User: The target is the ATP-dependent Clp protease proteolytic subunit from Chaetothyriales.

Target sequence: MYINSPGGSVTAGLSIYDCMQYIVPEVSTLVLGQAASMGSLLLAGGAPGKRYCLPHSSVMLHQPSGGHYGTAADIAIHAKEILRVRTQLNRIYERHLTPKNKDKKMTVEDIEKMMERDYFLSAEEALELGVVDEILASRKKKPEDGEKDKEGT

Starting minibinder sequence: RRIIAEQSYRDEEQPMTIVTVEDDDTGEEQVIFFRAPPDSSVTVRVEGDYLLIDYNGLEVEMPLN

Co-folded model of the target and the binder:
Amino acid sequence: MYINSPGGSVTAGLSIYDCMQYIVPEVSTLVLGQAASMGSLLLAGGAPGKRYCLPHSSVMLHQPSGGHYGTAADIAIHAKEILRVRTQLNRIYERHLTPKNKDKKMTVEDIEKMMERDYFLSAEEALELGVVDEILASRKKKPEDGEKDKEGT
Amino acid sequence: RRIIAEQSYRDEEQPMTIVTVEDDDTGEEQVIFFRAPPDSSVTVRVEGDYLLIDYNGLEVEMPLN
Repeated sequence: MYINSPGGSVTAGLSIYDCMQYIVPEVSTLVLGQAASMGSLLLAGGAPGKRYCLPHSSVMLHQPSGGHYGTAADIAIHAKEILRVRTQLNRIYERHLTPKNKDKKMTVEDIEKMMERDYFLSAEEALELGVVDEILASRKKKPEDGEKDKEGT
Repeated sequence: RRIIAEQSYRDEEQPMTIVTVEDDDTGEEQVIFFRAPPDSSVTVRVEGDYLLIDYNGLEVEMPLN
């Protein structure tokens, strides 16, 4: 999905986010490749300590965008809704951006400034800002070792 | 631990996979949301304390509770 609109269905993304917060089991999140827009929100929304990406993952934090053509009244209605959603997203990001170093905690004001434009994070930057908790290693698929023969039955 | 459900959702803008793992001893469940690029080959299995993810021929190990 293209960076400019990968989270074009903000309503769908927020519905998934609500489900993540509602269900009893903890939700771990993992991004394989790029997390953009609503994907980055969902990544950050995982349980503390259980949010992961890969070393070459890219995370984009993004304000909602939208447009409408129609009567002036309809344009105003859609603009009002986009602004309301922007406020919701900023508060969700503030809640979930939880760096291990508390001196790096972003406030709502910091998030608003960052979200004024597309902002791309490397995996290391995502870890630093607390979007994720750990960067996982990946390797070529290899033959099994003894750990794969589990006796936990 | 075992996978008791695996669901894939394809949205043009938000493709993702949801996996539910159950601890055989306690019955506790853990839900994993992961997103991969479109057209990625992703398969998952549990081995001990890890979810093993085959992502386009690369192996990723994610710790479980």

Expert: All structures and binding outcomes here are computed predictions, and none has been measured.

User: What do p.Gln14Val and p.Glu59Trp do to the starting binder?

Expert: Computed binding stays about level, so the start remains the running best. Binder Val14 reaches target Met38, where glutamine had no steady partner. Trp59 keeps the backbone hydrogen bond to target Arg139 but trades the salt bridge for packing against target Lys142 and Pro143. Binder Asp54 and Gly57 lose target Lys141, so gains and losses may cancel.

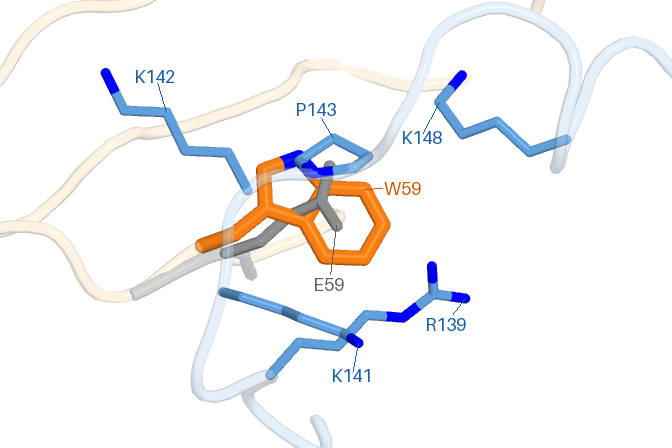
The p.Glu59Trp site, with the old side chain gray, the new one orange and target residues including Arg139, Lys142 and Pro143 blue. In every panel, a dashed line is a polar contact in that particular model; the text goes by what most predictions agree on, which may be fewer bonds.

User: What about p.Val31Ile?

Expert: It ranks about the same and is not kept. The longer side chain still touches target Pro25 and exchanges target Ile23 for Val27. Its backbone bonds to target Glu26 and Ser28 persist, suggesting that either branched residue suits this strand.

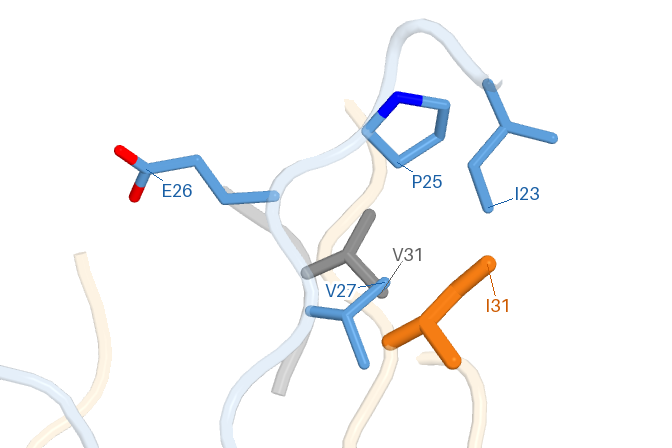
Mutation p.Val31Ile beside target Ile23, Pro25, Glu26 and Val27.

User: How do p.Leu58Asn and p.Met62Phe fare together?

Expert: The modelled interaction is essentially unchanged, and neither is adopted. Binder Asn58 gives up leucine's packing against target Arg139 and Lys140. The pose shifts, and binder Phe62 keeps target Tyr52 while leaving Leu136 for Ser28 and Leu30. The ring seems to relocate packing without improving it.

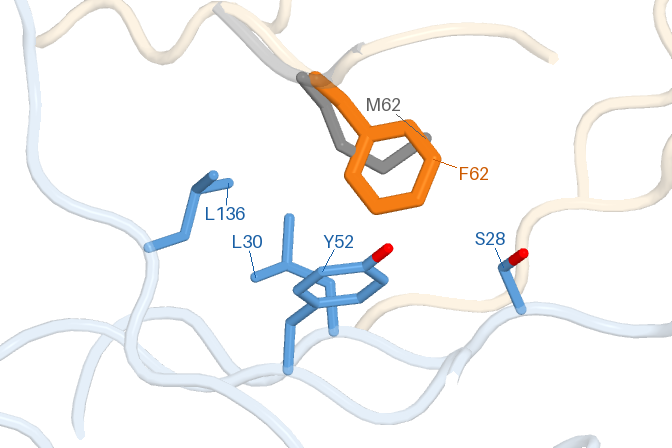
Mutation p.Met62Phe near target Ser28, Leu30, Tyr52 and Leu136, with the old binder overlaid on the new pose.

User: And p.Glu47Met?

Expert: The ranking hardly moves, so the running best stands. Neither glutamate nor methionine holds a steady target contact from this binder position, which probably explains why removing the charge matters little.

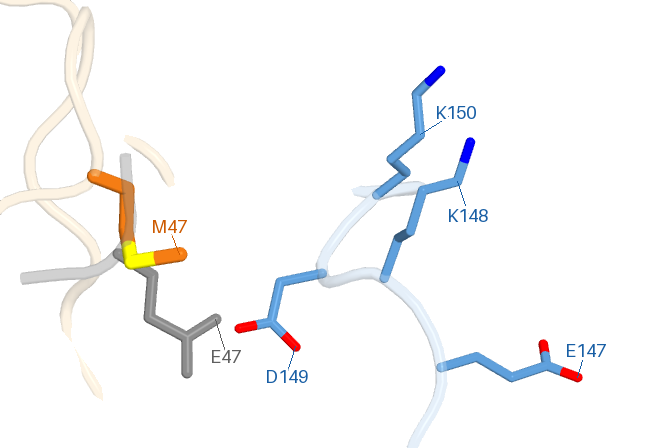
Mutation p.Glu47Met with target Glu147, Lys148, Asp149 and Lys150.

User: What happens with p.Pro15Leu and p.Phe34Leu?

Expert: Computed binding goes up sharply, and this variant becomes the running best. The contacts do not explain it: binder position 15 has no stable target partner before or after, and Leu34 rests against target Leu30 as phenylalanine did. Proline lacks a backbone amide hydrogen and fits strands poorly, so replacing it may steady the binder's sheet. The smaller Leu34 might also fit better, and the two effects cannot be separated.

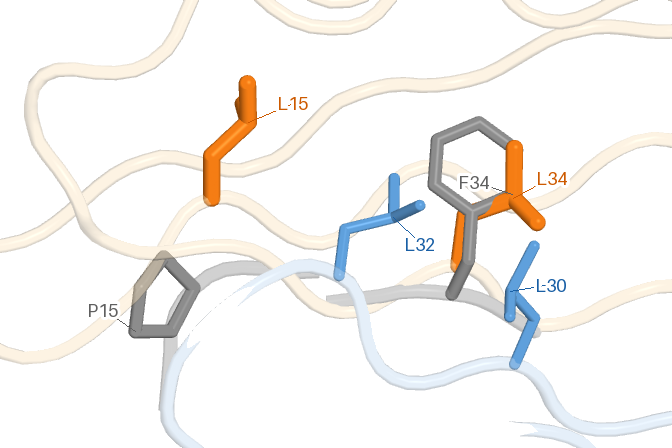
Mutations p.Phe34Leu and p.Pro15Leu with target Leu30 and Leu32.

User: On that background, what about p.Val31Leu, p.Ile32Ala and p.Glu61Leu?

Expert: This variant outperforms the running best in silico, and all three carry forward. Binder Leu31 adds target Val27 to the contacts with Ile23 and Pro25, covering more of that hydrophobic patch. Ala32 only grazes target Ser28, like isoleucine before it. Leu61 loses the salt bridge to target Arg139 and brushes target Leu136. Fuller packing is a plausible reason, but no single mutation can take the credit.

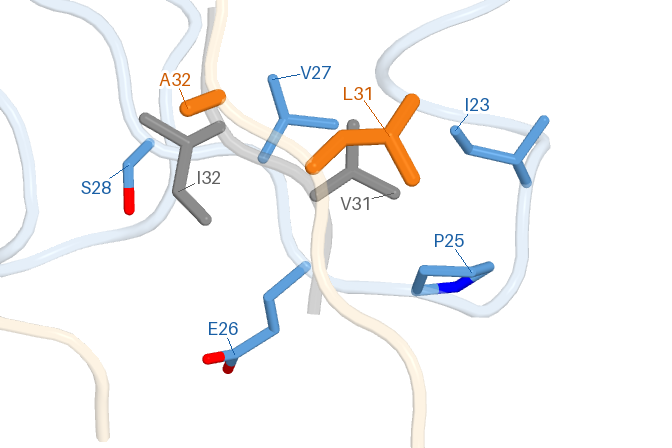
Mutations p.Val31Leu and p.Ile32Ala beside target Ile23, Pro25, Val27 and Ser28.

User: What comes of p.Leu31Phe with p.Ile53Arg?

Expert: The variant ranks far lower and is dropped. It has no reliable predicted pose, so its contacts are unknown. Binder Leu31 lay against target Ile23, Pro25 and Val27, and binder Ile53 lightly touched target Leu30 and Leu32. A ring might crowd the first site, or a charge might disrupt the nonpolar second one.

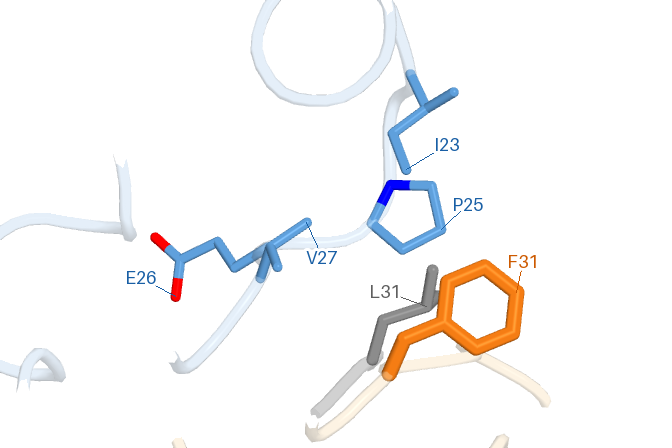
Mutation p.Leu31Phe, overlaid on the earlier pose, near target Ile23, Pro25 and Val27.

User: How about p.Glu12Lys, p.Glu59Gln and p.Met62Ala?

Expert: Together they are expected to reduce affinity, so none is kept. Binder position 12 remains without a steady partner, while Gln59 keeps its backbone bond to target Arg139 and adds hydrogen bonding and packing there. The visible loss is at binder position 62: methionine spanned target Ser28, Tyr52 and Leu136, whereas alanine scarcely reaches Leu136. That vacated space is the likeliest cause, though it is not isolated.

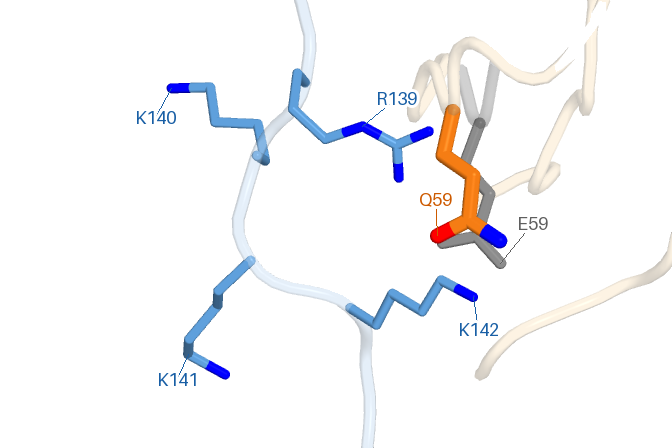
Mutation p.Glu59Gln beside target Arg139, Lys140, Lys141 and Lys142.

User: What does p.Ala32Ile do alone?

Expert: Computed binding holds steady, and Ala32 stays. Either side chain only skims target Ser28, although binder Asn65 regains a hydrogen bond to target Lys50. Alanine here therefore seems unnecessary for the earlier gain.

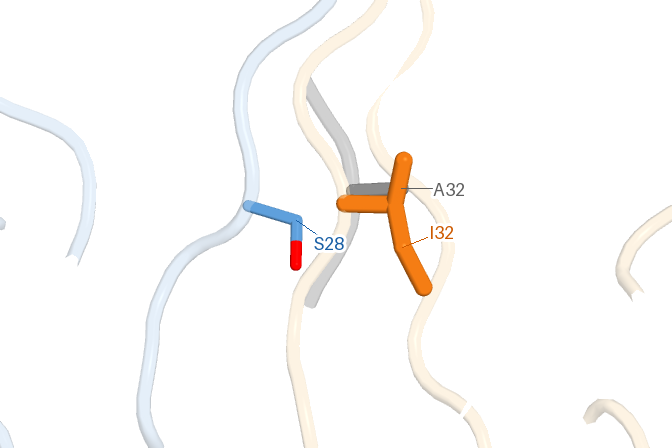
Mutation p.Ala32Ile next to target Ser28.

User: And p.Leu31Val with p.Val42Ile?

Expert: They perform about as well in silico as the running best, which stays. Binder Val31 keeps its backbone bonds and target Pro25 but lets go of target Ile23 and Val27. Ile42, like valine, makes only glancing contact with target Leu32. Leucine's extra reach at binder position 31 may matter less than it appeared to.

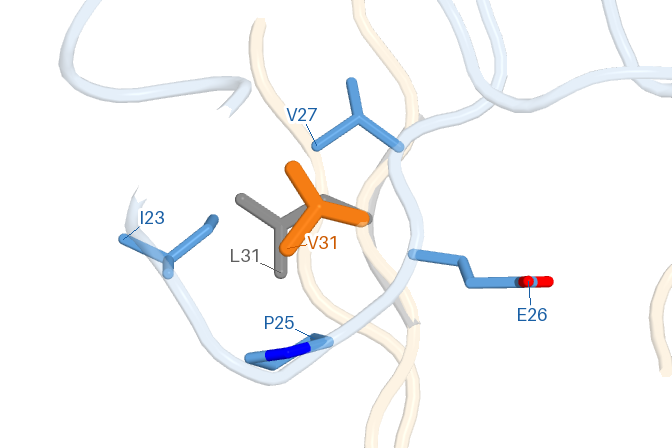
Mutation p.Leu31Val with target Ile23, Pro25, Glu26 and Val27.

User: What about p.Leu31Met and p.Pro63Val?

Expert: Computed binding goes down steeply, and both are discarded. No trustworthy pose emerges, leaving only the old contacts to reason from. Flexible methionine may settle less well than leucine against target Ile23, Pro25 and Val27. Alternatively, binder Pro63, which lay against target Tyr52, may hold the end of its strand in shape.

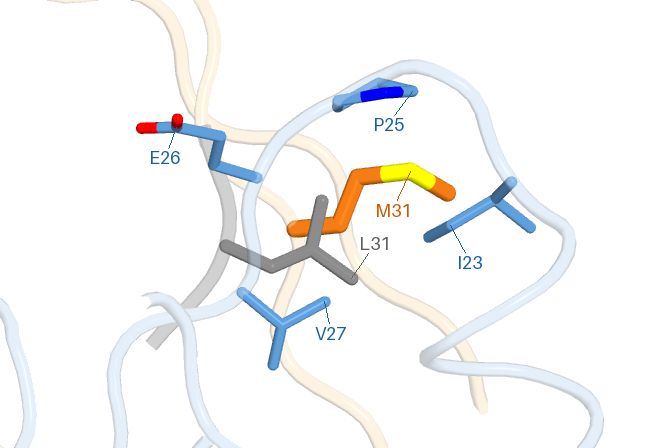
Mutation p.Leu31Met near target Ile23, Pro25, Glu26 and Val27.

User: How do p.Glu12His, p.Leu34Tyr and p.Arg35Pro compare?

Expert: The modelled interaction gets much weaker, so the running best is unchanged. Binder His12 gains a hydrogen bond to target Asn4, and Tyr34 touches target Leu32 as well as Leu30. However, binder Arg35 made backbone bonds to target Leu30 and Leu32, and proline keeps only the latter, also losing target Gln34 and Gly39. Proline cannot donate a backbone hydrogen bond, so broken strand pairing is the leading suspect among the three changes.

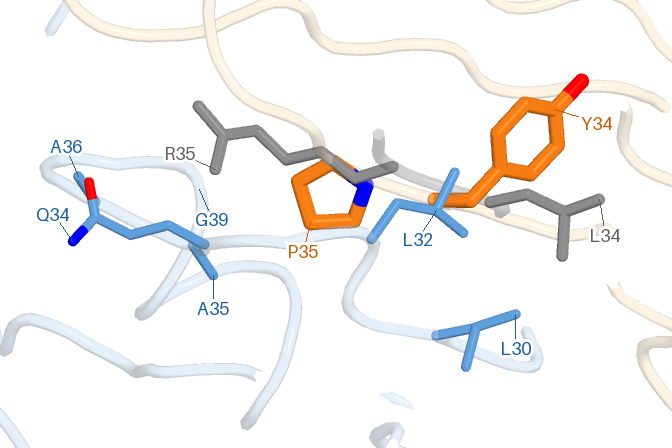
Mutations p.Arg35Pro and p.Leu34Tyr with target Leu30, Leu32, Gln34 and Gly39.

User: What does p.Arg35Phe do?

Expert: It is expected to enhance affinity and joins the running best. The backbone bonds to target Leu30 and Leu32 survive. Arginine touched target Gly39 and hydrogen-bonded to the backbone of target Gln34, whereas phenylalanine nestles among target Thr29, Ala35, Gly39, Leu42 and Leu43. This largely nonpolar pocket between strands and helix probably suits a ring better than a charge. Binder Gln14 also gains hydrogen bonds to the backbone of target Gln34 and Ala36.

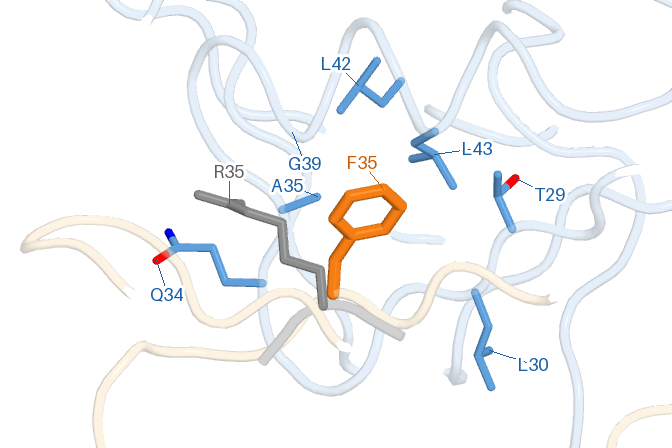
Mutation p.Arg35Phe among target Thr29, Ala35, Gly39, Leu42 and Leu43.

User: And p.Ala32Phe?

Expert: There is no clear change in rank, so alanine remains. The ring makes fuller contact with target Ser28, but binder Met62 loses target Ser28 and Leu136, and binder Leu31 loses target Ile23. The added bulk seems merely to displace neighboring contacts.

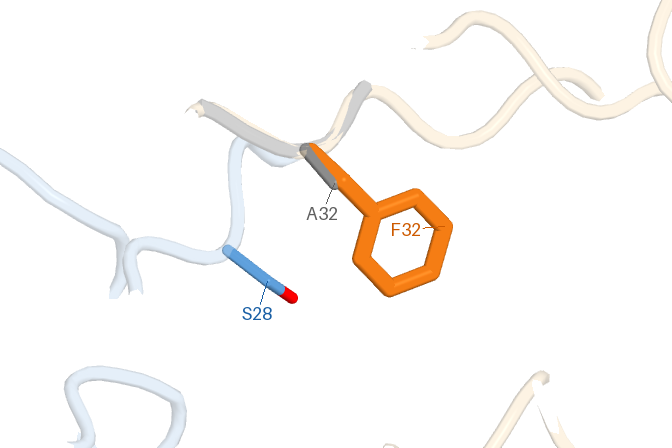
Mutation p.Ala32Phe beside target Ser28.

User: What about p.Phe35Tyr?

Expert: It underperforms in silico, and Phe35 is retained. Tyrosine keeps the backbone bonds and target Thr29 and Leu42, and gains target Val31, but loses target Ala35, Gly39 and Leu43. Binder Gln14 also loses its bond to target Gln34. The only chemical difference is a hydroxyl, which suggests that the pocket accommodates a longer, polar tip poorly.

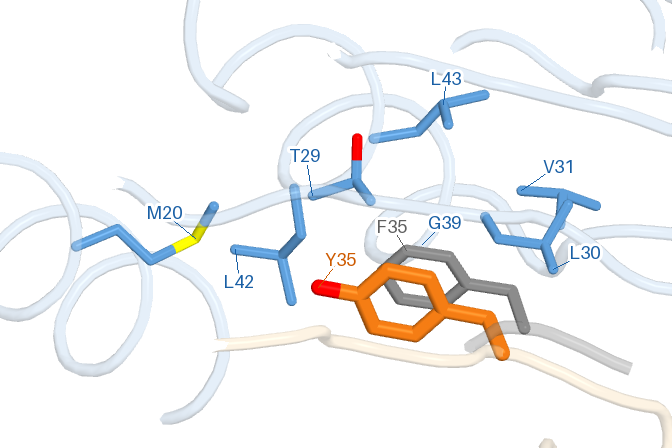
Mutation p.Phe35Tyr among target Thr29, Val31, Gly39, Leu42 and Leu43.

User: How do p.Glu29Asp, p.Gly57Ser and p.Met62Trp fare?

Expert: This variant ranks much lower and is set aside. Binder Asp29 still meets target Pro25, and Trp62 adds target Thr29 to methionine's contacts. Ser57 loses glycine's backbone bond to target Lys141, and binder Ile53 parts from target Leu32. The loop may need glycine's conformational freedom, or tryptophan may be too bulky, but the cause is unresolved.

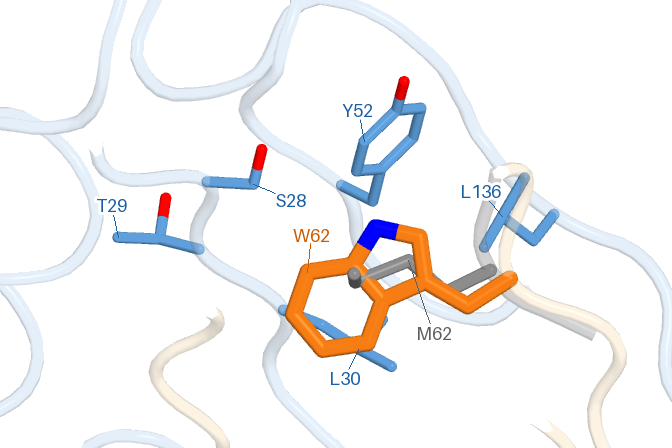
Mutation p.Met62Trp with target Ser28, Thr29, Leu30, Tyr52 and Leu136.

User: What happens with p.Tyr9Met, p.Leu31Val and p.Leu61Glu?

Expert: The modelled interaction is about as strong as before, and none carries forward. Binder position 9 has no lasting target contact either way, and Val31 keeps target Pro25 and Val27 but loses Ile23. Glu61 restores a salt bridge to target Arg139, perhaps offset by the one lost between binder Asp54 and target Lys141.

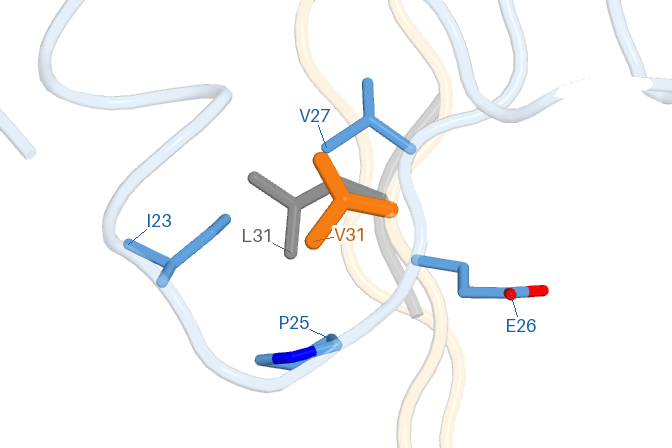
Mutation p.Leu31Val beside target Ile23, Pro25, Glu26 and Val27.

User: And p.Leu52Tyr?

Expert: Computed binding is much the same, so leucine stays. Both side chains only brush target Arg139. Binder Tyr55 gains a hydrogen bond to the backbone of target Leu32, while binder Glu59 loses its backbone bond and Asp54 its salt bridge, a rearrangement with no apparent net benefit.

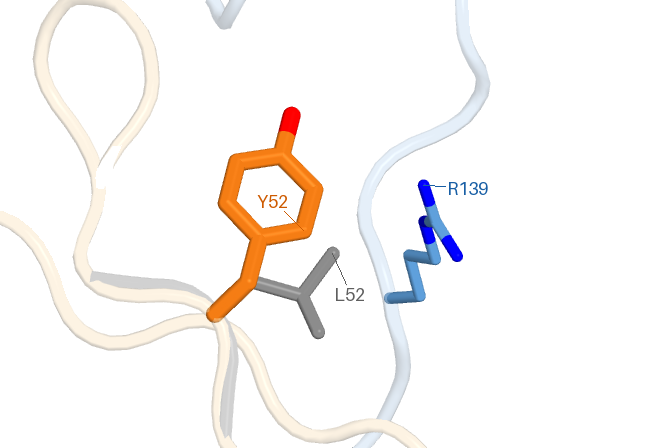
Mutation p.Leu52Tyr near target Arg139, with the old binder overlaid on the new pose.

User: Which design ranks highest overall?

Expert: It is the one carrying p.Pro15Leu, p.Val31Leu, p.Ile32Ala, p.Phe34Leu, p.Arg35Phe and p.Glu61Leu. It ranks far higher than the start, and its interface is predicted with confidence.

Its sequence: RRIIAEQSYRDEEQLMTIVTVEDDDTGEEQLAFLFAPPDSSVTVRVEGDYLLIDYNGLEVLMPLN

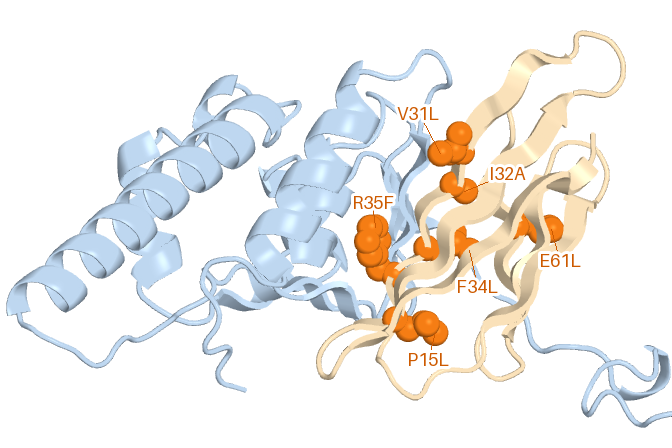
The whole final complex, with the target pale blue, the binder pale orange and side chains that differ from the start as orange spheres.

User: What does this target want from a binder?

Expert: The predictions favor a binder strand that pairs, through the backbone of positions 31, 33 and 35, with target Glu26, Ser28, Leu30 and Leu32, and that carries nonpolar side chains. Phenylalanine at binder position 35 has the clearest support, outranking both arginine and tyrosine. Binder Phe33 covers target Ile16, Met20 and Val27, though it is never varied. Position 31 accepts leucine, valine or isoleucine, and position 32 is tolerant. Binder Leu15 and Leu34 together bring the largest predicted gain.

Along a second binder strand, the models favor methionine at 62 and proline at 63 against target Tyr52 and Leu136, with binder Val60 packing alongside. Binder Gly57 and Glu59 hold the backbone of target Lys141 and Arg139, while individual salt bridges to that loop appear dispensable.

The predictions argue against proline within the pairing strand and against a polar tip at binder position 35. Less certainly, because they arrive with other mutations, they also disfavor phenylalanine or methionine at 31, arginine at 53, serine at 57, alanine or tryptophan at 62, and valine at 63.